Redesigning a minibinder against a bacterial LptE family protein

The binder covered a patch of a bacterial LptE family protein made up of a loop and neighboring helical segments. The loop displayed a phenylalanine and a valine among polar residues, while the helices contributed a leucine and several charged side chains.

Target sequence: MASRIYQRRTWGRGRGPGARARARLGVALVLIVSFSGCGYTVRNSLPSHLKTLAIPVFANNTVEFGLSDDVTRALVDAFLNNRQLKIVQERDANAVLRGAVVAYKNQVFGYTSQERATQYEIVLTVQATFRDMVKNRDLWREDALTVRTTYNVVSVAGQPAQTELDGRKDVIQKLADQIVSRTVQGW

Starting binder, 89 residues: MEENKKAEELAKEFINEFKEDFKKYIGFQAERLKESGEYTEESLREVILKTLLEFFEKAFKFIKEKGVNDISEKEFLKIFLEVAKEVFQ

Predicted complex (target, then binder):
């Protein structure tokens, strides 16, 4: 009997501080226009020696079929669209992203007053490590990176009813986007 | 032997438990193939075979977790396929 992973809700905290000046209005206007020593870094915090990335197929440690291929393909596509790292074979890579799918759960999230399901939630959890192969160290590691999405199994506001396939595609895309953000922005 | 009979019973339990999940995932892949214009009898057969191998691997892990450790992968594959054939009939 396959066991279900306990569902877990987590909230991230709010955003970190922006790169904006706070209270030096009159005098700071002239200095801010110059950008003279702000040290502003445009959204890319990858070490300059990391140009290439390999993404070996993620292991699937769940009873849900096909998550290895689906997650790995989504990650490859997300990094290709980001364009900051070139996808290569592991032997040629400056960095390697390894991981495993640890949990996938599709559960009722919303009901009518008649206790009929109207909305489901998918919770997807992975283990992932982003490793600098040049300096032989992990740049980040997540043992339980969790993403969530909901989908409506009834029509809402003229939109057609969705299916688990729609939710599965969405949660996997969210996972891929979060891993890319974690990797290239260092947040 | 006693191990083979236990393996068969566990395989039947596992396959019955997840046969609907197997069909569901085949459905996901068939829909994807149609959307991309790649749907053929051959492409669907390839998806079914690949997914069946994954199903087998999960079943083999399951029986080992239940204490069936003396059966080879090749021997269990024969049992798994016979049970799958019976269940999906």
């Amino acid at each position: 009997m396959a066991s279900r992973i306990y569902q877990r809700r987590t909230w991230g905290r709010g955003r970190g501080p922006g790169a904006r000046a706070r209270a030096r209005l009159g005098v700071a206007l002239v200095l801010i226009v110059s950008f003279s020593g702000c040290g502003y870094t445009v959204r890319n915090s990858l070490p300059s020696h990391l140009k290439t990335l390999a993404i070996p197929v993620f292991a699937n440690n769940t009873v849900e079929f096909g998550l290895s291929d689906d997650v790995t393909r989504a990650l490859v596509d997300a990094f290709l669209n980001n364009r900051q790292l070139k996808i290569v074979q592991e032997r040629d890579a400056n960095a390697v992203l390894r991981g495993a799918v640890v949990a996938y759960k599709n559960q009722v999230f919303g009901y009518t007053s008649q206790e009929r399901a109207t909305q489901y939630e998918i919770v997807l959890t992975v283990q992932a490590t982003f490793r600098d192969m040049v300096k032989n160290r992990d740049l980040w590691r997540e043992d339980a990176l969790t993403v969530r999405t909901t989908y409506n199994v009834v029509s809402v506001a003229g939109q057609p009813a969705q299916t688990e396939l729609d939710g599965r595609k969405d949660v996997i895309q969210k996972l891929a986007d979060q891993i890319v953000s974690r990797t290239v922005q260092g947040w | 032997m006693e191990e083979n009979k236990k393996a068969e019973e566990l395989a039947k339990e596992f396959i019955n438990e997840f046969k609907e999940d197997f069909k569901k995932y085949i459905g996901f892949q068939a829909e994807r193939l149609k959307e991309s214009g790649e749907y053929t009898e051959e492409s669907l057969r390839e998806v079914i075979l690949k997914t069946l191998l994954e199903f087998f691997e999960k079943a083999f892990k399951f029986i080992k977790e239940k204490g069936v450790n003396d059966i080879s992968e090749k021997e269990f594959l024969k049992i798994f396929l016979e049970v799958a054939k019976e269940v999906f009939q």

The loop ran from target N60 to G66. Binder D21, F22 and Y25 on helix 1, together with T51, E54, F55 and K58 on helix 2, surrounded target F65. Farther out, the binder reached the target's helices around D69 and L165.

All structures and binding changes described here came from calculation, with nothing measured at the bench. Each variant was made from, and compared with, the best design so far, called the template. Replacements always refer to the binder.

1. The first variant was F18L+K58M. Binder F18, on helix 1, had rested on target V63, while K58, on helix 2, had hydrogen-bonded to the backbone of target T62 and lain against F65. Predicted binding was sharply reduced, and the starting design remained the template. The variant could not be placed on the target with confidence. A smaller side chain at 18 or the loss of a hydrogen bond donor at 58 may have loosened the hold on the loop.

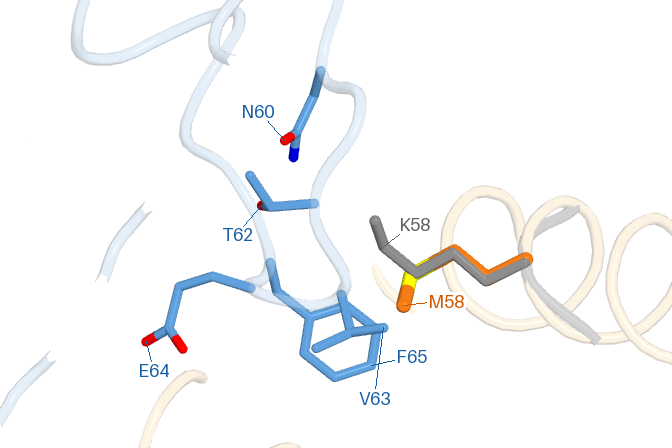
K58M overlaid on the template's pose, with the old side chain in gray, the new one in orange and target N60, T62, V63, E64 and F65 in blue. Each close-up shows one of several predicted models, with close polar atoms joined by dashes; the text counts only contacts that most of the models share.

2. F22Y+K50N altered a helix 1 ring that touched target F65 and a helix 2 lysine that formed a salt bridge with target D69. The calculation strongly disfavored the pair, which was dropped. No reliable binding position emerged. Asparagine is short and neutral and cannot replace a salt bridge, and the tyrosine hydroxyl may have been awkward beside target F65; either could have been responsible.

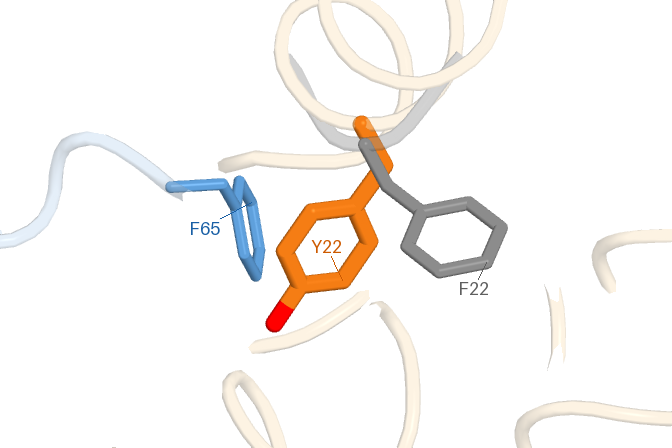
F22Y overlaid on the template's pose, beside target F65.

3. In F18L+E35Q, both replacements fell on helix 1, where F18 had contacted target V63 and E35 had paired with target K169. Predicted binding was greatly reduced, so the template stood. The modelled complex was too uncertain to read. F18L had now appeared in two poor variants, which cast suspicion on leucine there, although removing the charge at 35 could also have mattered.

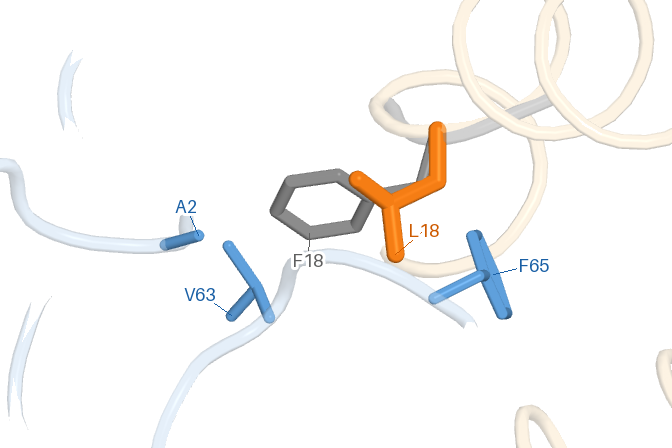
F18L superimposed on the template's pose, near target V63 and F65.

4. Next came E17L+F55I. Binder E17, on helix 1, had no consistent target contact, whereas F55, on helix 2, had pressed against target F65. This variant was heavily disfavored by the calculation and set aside. Its placement was unreliable. F55I was the likelier cause, since isoleucine is shorter than phenylalanine and branches near the backbone, and so may have filled the space beside the target ring poorly.

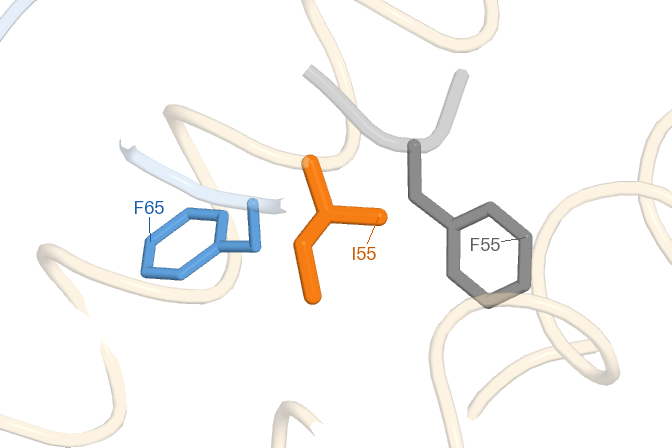
F55I beside target F65.

5. D21K+K58M+K61R involved both helices. Binder D21 had touched target F65 while lying near the like-charged E64, K58 had engaged the target's T62 backbone and F65, and K61 had made no lasting contact. Predicted binding was improved, and this variant became the template. K21 lay against target E64 and F65 and formed a salt bridge with E64, M58 covered target V63 and F65, and R61 touched target N61 while hydrogen-bonding to the backbone of N60 and T62. Elsewhere, binder F14 reached target V63, K24 let go of target E64 and E164, and Y25 left target R168. Turning repulsion into attraction, adding nonpolar cover and gripping the backbone could all have helped, but their shares could not be separated.

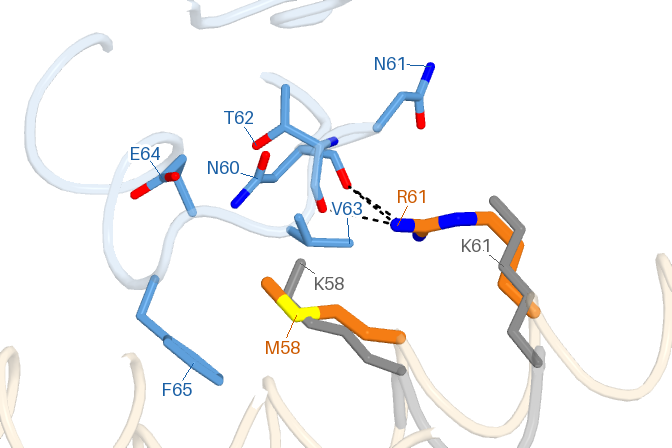
K58M and K61R along the target loop from N60 to F65.

6. F18I+F28Y exchanged two helix 1 phenylalanines, which had contacted target V63 and L165, respectively. The calculation favored the variant, and both replacements were carried forward in the new template. I18 touched target F65 as well as V63, while Y28 stayed on target L165. The added contact suggested that isoleucine fitted well between the loop's nonpolar side chains, though a contribution from Y28 could not be excluded.

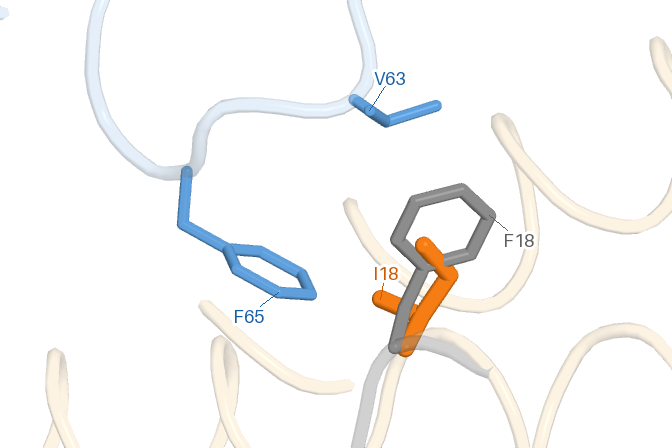
F18I next to target V63 and F65.

7. A59S+E65Q changed two helix 2 residues, neither in regular contact with the target. Predicted binding was essentially unchanged, and the template was kept. Binder S59 and Q65 also stayed clear of the target, which probably explained why adding a hydroxyl and removing a charge mattered so little.

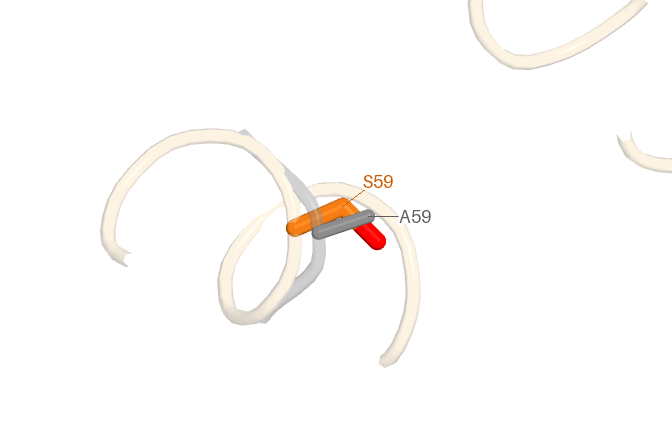
A59S, with no target residue close enough to be drawn.

8. In I18L+K66N, binder I18 had lain against target V63 and F65, and K66, on helix 2, had been outside the interface. Predicted binding was reduced, and neither replacement was kept. L18 touched the same target residues, N66 made no persistent contact, and binder K21 gained a contact with target V63. These contacts did not explain the decline, though a subtle difference in fit between leucine and isoleucine was possible.

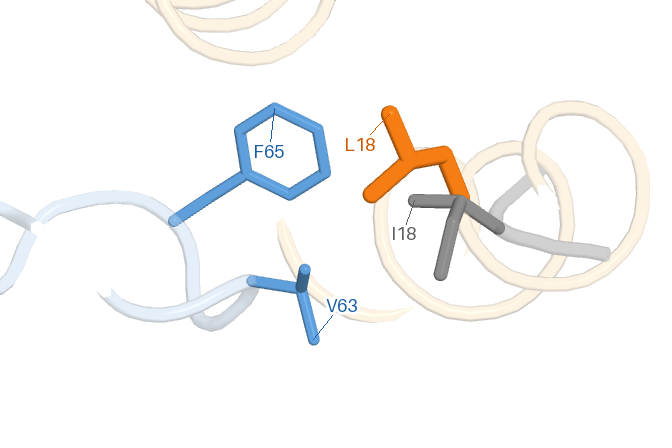
I18L beside target V63 and F65.

9. F55I+R61H acted on helix 2, where F55 had met target F65 and R61 had held the backbone of target N60 and T62 while touching N61. The calculation strongly disfavored it, leaving the template in place. I55 still reached target F65, but H61 had no stable contact and the binder shifted. Binder F14 and I18 lost target V63, and R32 came near the like-charged target R73. Shorter side chains at both sites may have let the binder slip, and F55I had also been part of the large loss in variant 4.

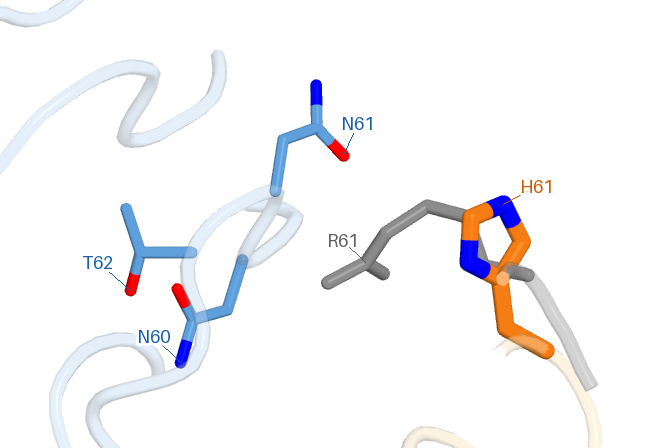
R61H near target N60, N61 and T62.

10. A59S+K66N combined replacements at two helix 2 positions that lacked regular target contacts. The calculation showed no clear preference, so the template stayed. Neither new residue engaged the target, although binder M58 picked up a contact with target E64. Because K66N was tolerated here, I18L became the more likely source of the decline in variant 8.

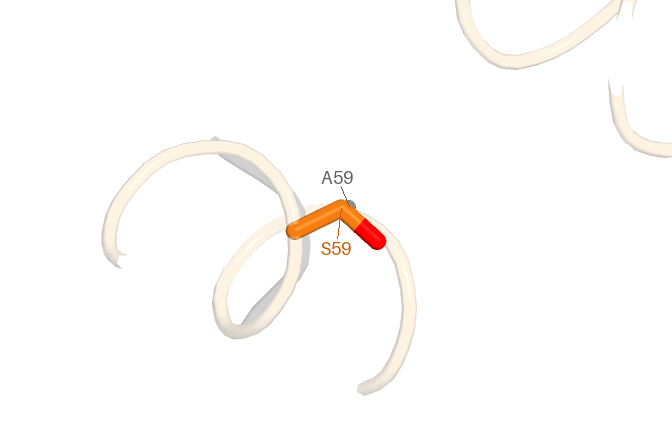
A59S on the binder, with no target residue within drawing distance.

11. The next variant was I18A+E54R. Binder I18 had touched target V63 and F65; E54, on helix 2, had hydrogen-bonded to target N60 and the G66 backbone while resting on F65. Predicted binding was severely reduced, and the variant was discarded. There was no trustworthy complex to inspect. Arginine cannot accept hydrogen bonds as a carboxylate does, and alanine offers little nonpolar surface, so both replacements plausibly did harm.

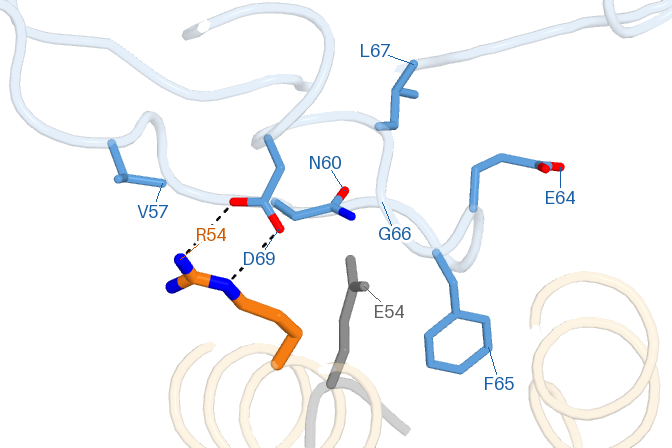
E54R among target residues including N60, F65, G66 and D69.

12. F14L+E54I replaced a helix 1 ring that leaned on target V63 and the glutamate that engaged target N60, F65 and G66. It was strongly disfavored by the calculation and was not retained. The binder found no dependable position. Isoleucine has no polar side-chain atoms to meet target N60 or the G66 backbone, a likely cost, although the smaller residue at 14 may have added to it.

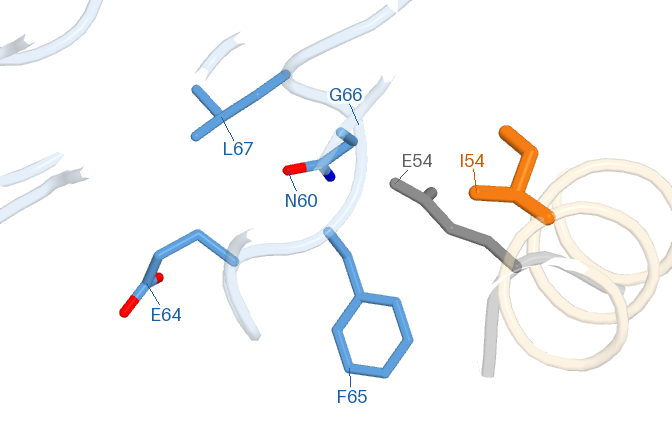
E54I overlaid on the template's pose, near target N60, E64, F65, G66 and L67.

13. In K21A+E54M+R61E, binder K21 had paired with target E64 and touched F65, E54 had engaged target N60, F65 and G66, and R61 had held target N60 through T62. Predicted binding was reduced by a wide margin, and the template stood. No new contacts could be assigned with confidence. The variant removed a salt bridge and hydrogen-bonding groups together, and made the binder more negative near an acidic loop, so several causes were plausible.

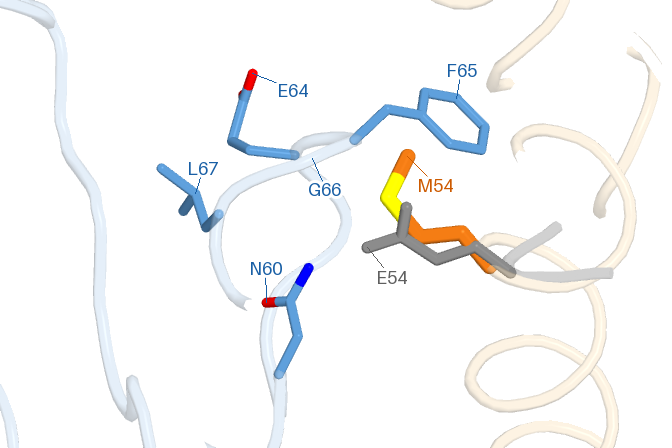
E54M superimposed on the template's pose, with target N60 and E64 through L67.

14. I18L+Y28E+F55M changed the binder residues lying on target V63 and F65 (I18), L165 (Y28) and F65 (F55). Predicted binding was about the same, and the template was retained. Each new residue kept its predecessor's partners. Flexible, unbranched methionine may have fitted against target F65 better than isoleucine had, and position 28 apparently did not require a ring. Any cost of I18L seemed to depend on its surroundings or to be offset here.

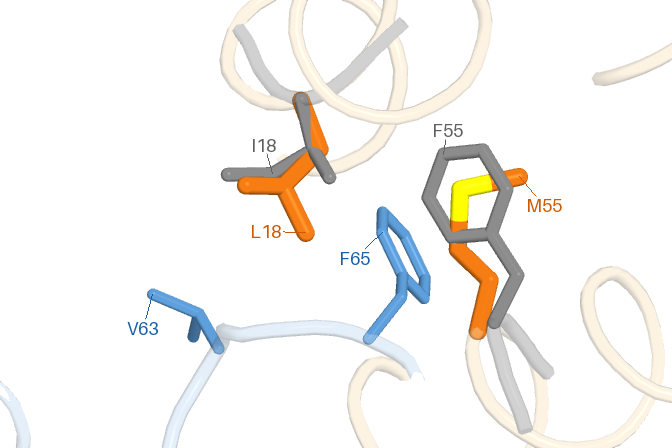
I18L and F55M around target V63 and F65.

15. K21Y+K50N replaced two lysines. Binder K21 had formed a salt bridge with target E64 and touched F65, while K50 had paired with target D69 near the like-charged R73. The calculation heavily disfavored this variant, and it was dropped. Its position on the target was uncertain. Losing the attraction to the target's acidic residues probably outweighed any relief near R73. K50N had also accompanied a large loss in variant 2, but had not been tested alone.

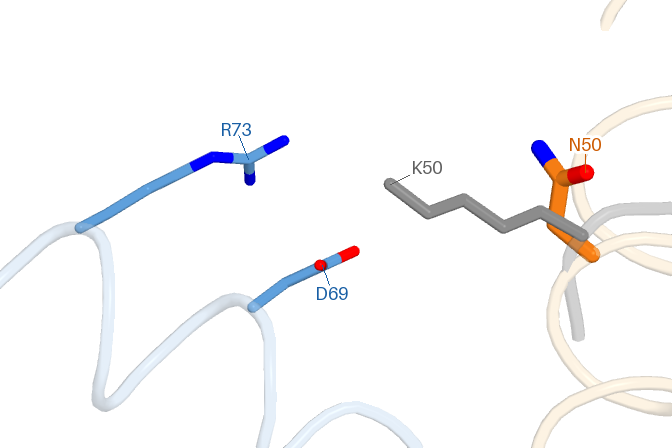
K50N overlaid on the template's pose, beside target D69 and R73.

16. M58H+R61K involved the binder methionine covering target V63 and F65 and the arginine holding target N60 through T62. Predicted binding was little changed, so the template remained. H58 kept the contacts with target V63 and F65 and added hydrogen bonds to the backbone of T62 and E64, whereas K61 only grazed target N61. A gain at 58 may have balanced a loss at 61.

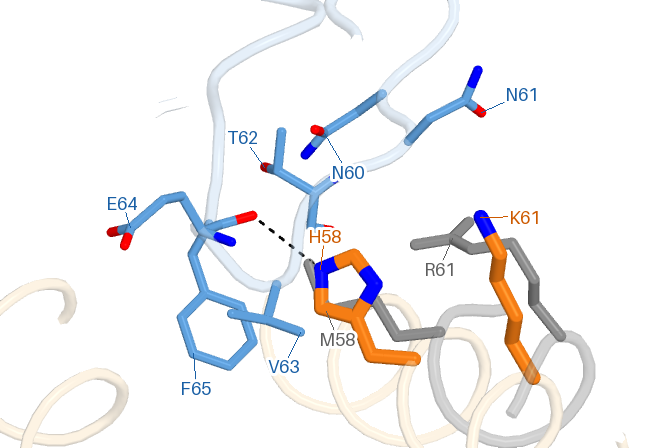
M58H and R61K along target residues N60 to F65.

17. In F22K+E54D+M58L, all three original residues had bordered target F65, with E54 also hydrogen-bonding to target N60 and G66, and M58 touching target V63. Predicted binding was greatly reduced, and nothing was carried forward. The calculation gave no credible arrangement. Lysine at 22 would have put a charge into a nonpolar cluster, aspartate may have been too short to reach the partners of E54, and the effect of leucine was unknown.

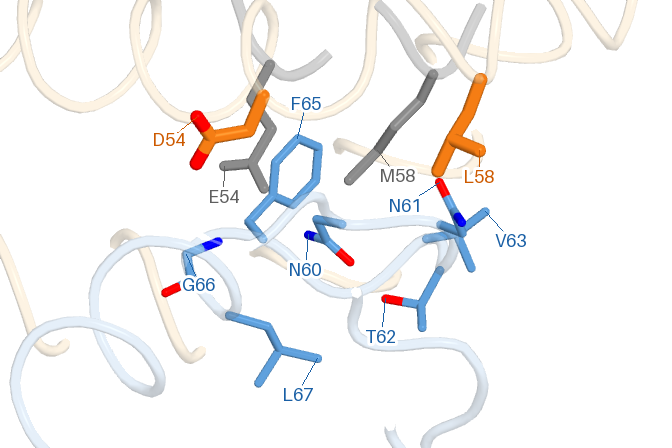
E54D and M58L overlaid on the template's pose, near target N60, T62, V63, F65 and G66.

18. F22I+E54D+R61Y changed the binder ring beside target F65, the glutamate bonded to target N60 and G66, and the arginine on the backbone of target N60 and T62. The calculation strongly disfavored the combination, and the template was kept. The modelled position was too doubtful to interpret. As in variant 17, keeping a negative charge at 54 was not enough, although losing the ring at 22 or the arginine at 61 could also have accounted for the result.

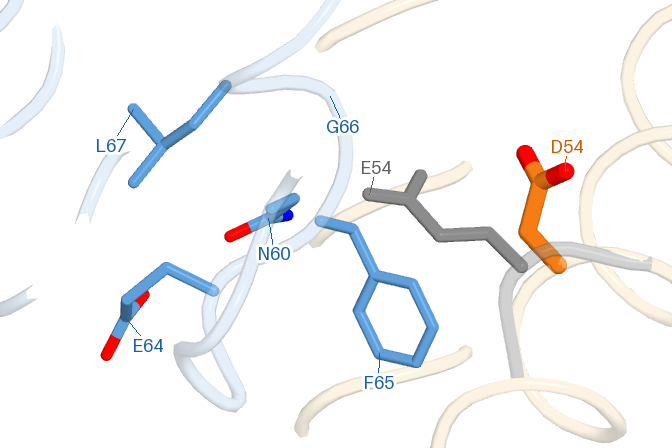
E54D superimposed on the template's pose, near target N60, E64, F65, G66 and L67.

The best design overall was variant 6, which carried F18I+D21K+F28Y+K58M+K61R. Its predicted binding was improved over the start, and its interface was modelled with confidence.

Final sequence: MEENKKAEELAKEFINEIKEKFKKYIGYQAERLKESGEYTEESLREVILKTLLEFFEMAFRFIKEKGVNDISEKEFLKIFLEVAKEVFQ

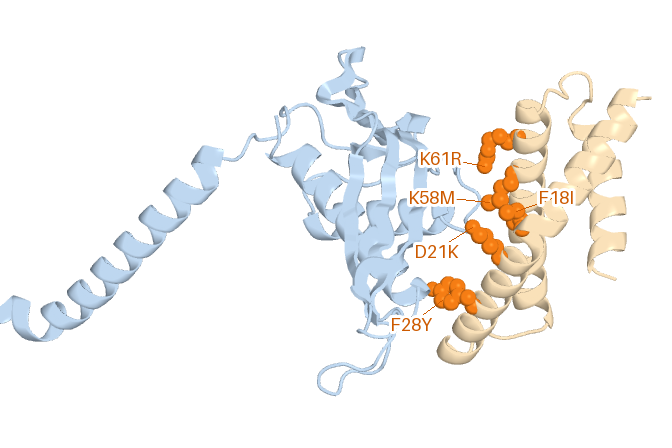
The whole final complex, with the target in pale blue, the binder in pale orange and side chains that differ from the start as orange spheres.

The predictions favored a binder that enclosed target V63 and F65 in a largely nonpolar pocket, built from F14, I18, F22, Y25, T51, F55 and M58. Isoleucine was the best-supported choice at 18, where leucine gave mixed results. Methionine at 55 and histidine at 58 were tolerated in combinations, as was glutamate at 28, over target L165. Binder positions 59, 65 and 66 appeared to matter little.

Around that pocket, the predictions favored polar groups matched to the target: glutamate at binder 54 for target N60 and the G66 backbone, lysines at binder 21 and 50 for target E64 and D69, and a donor reaching the loop backbone, such as binder R61 or H58. They disfavored every variant that replaced binder E54, F22 or K50, removed K21, or put isoleucine at 55. Because those replacements always came with others, they marked changes to avoid without establishing the cost of any single one.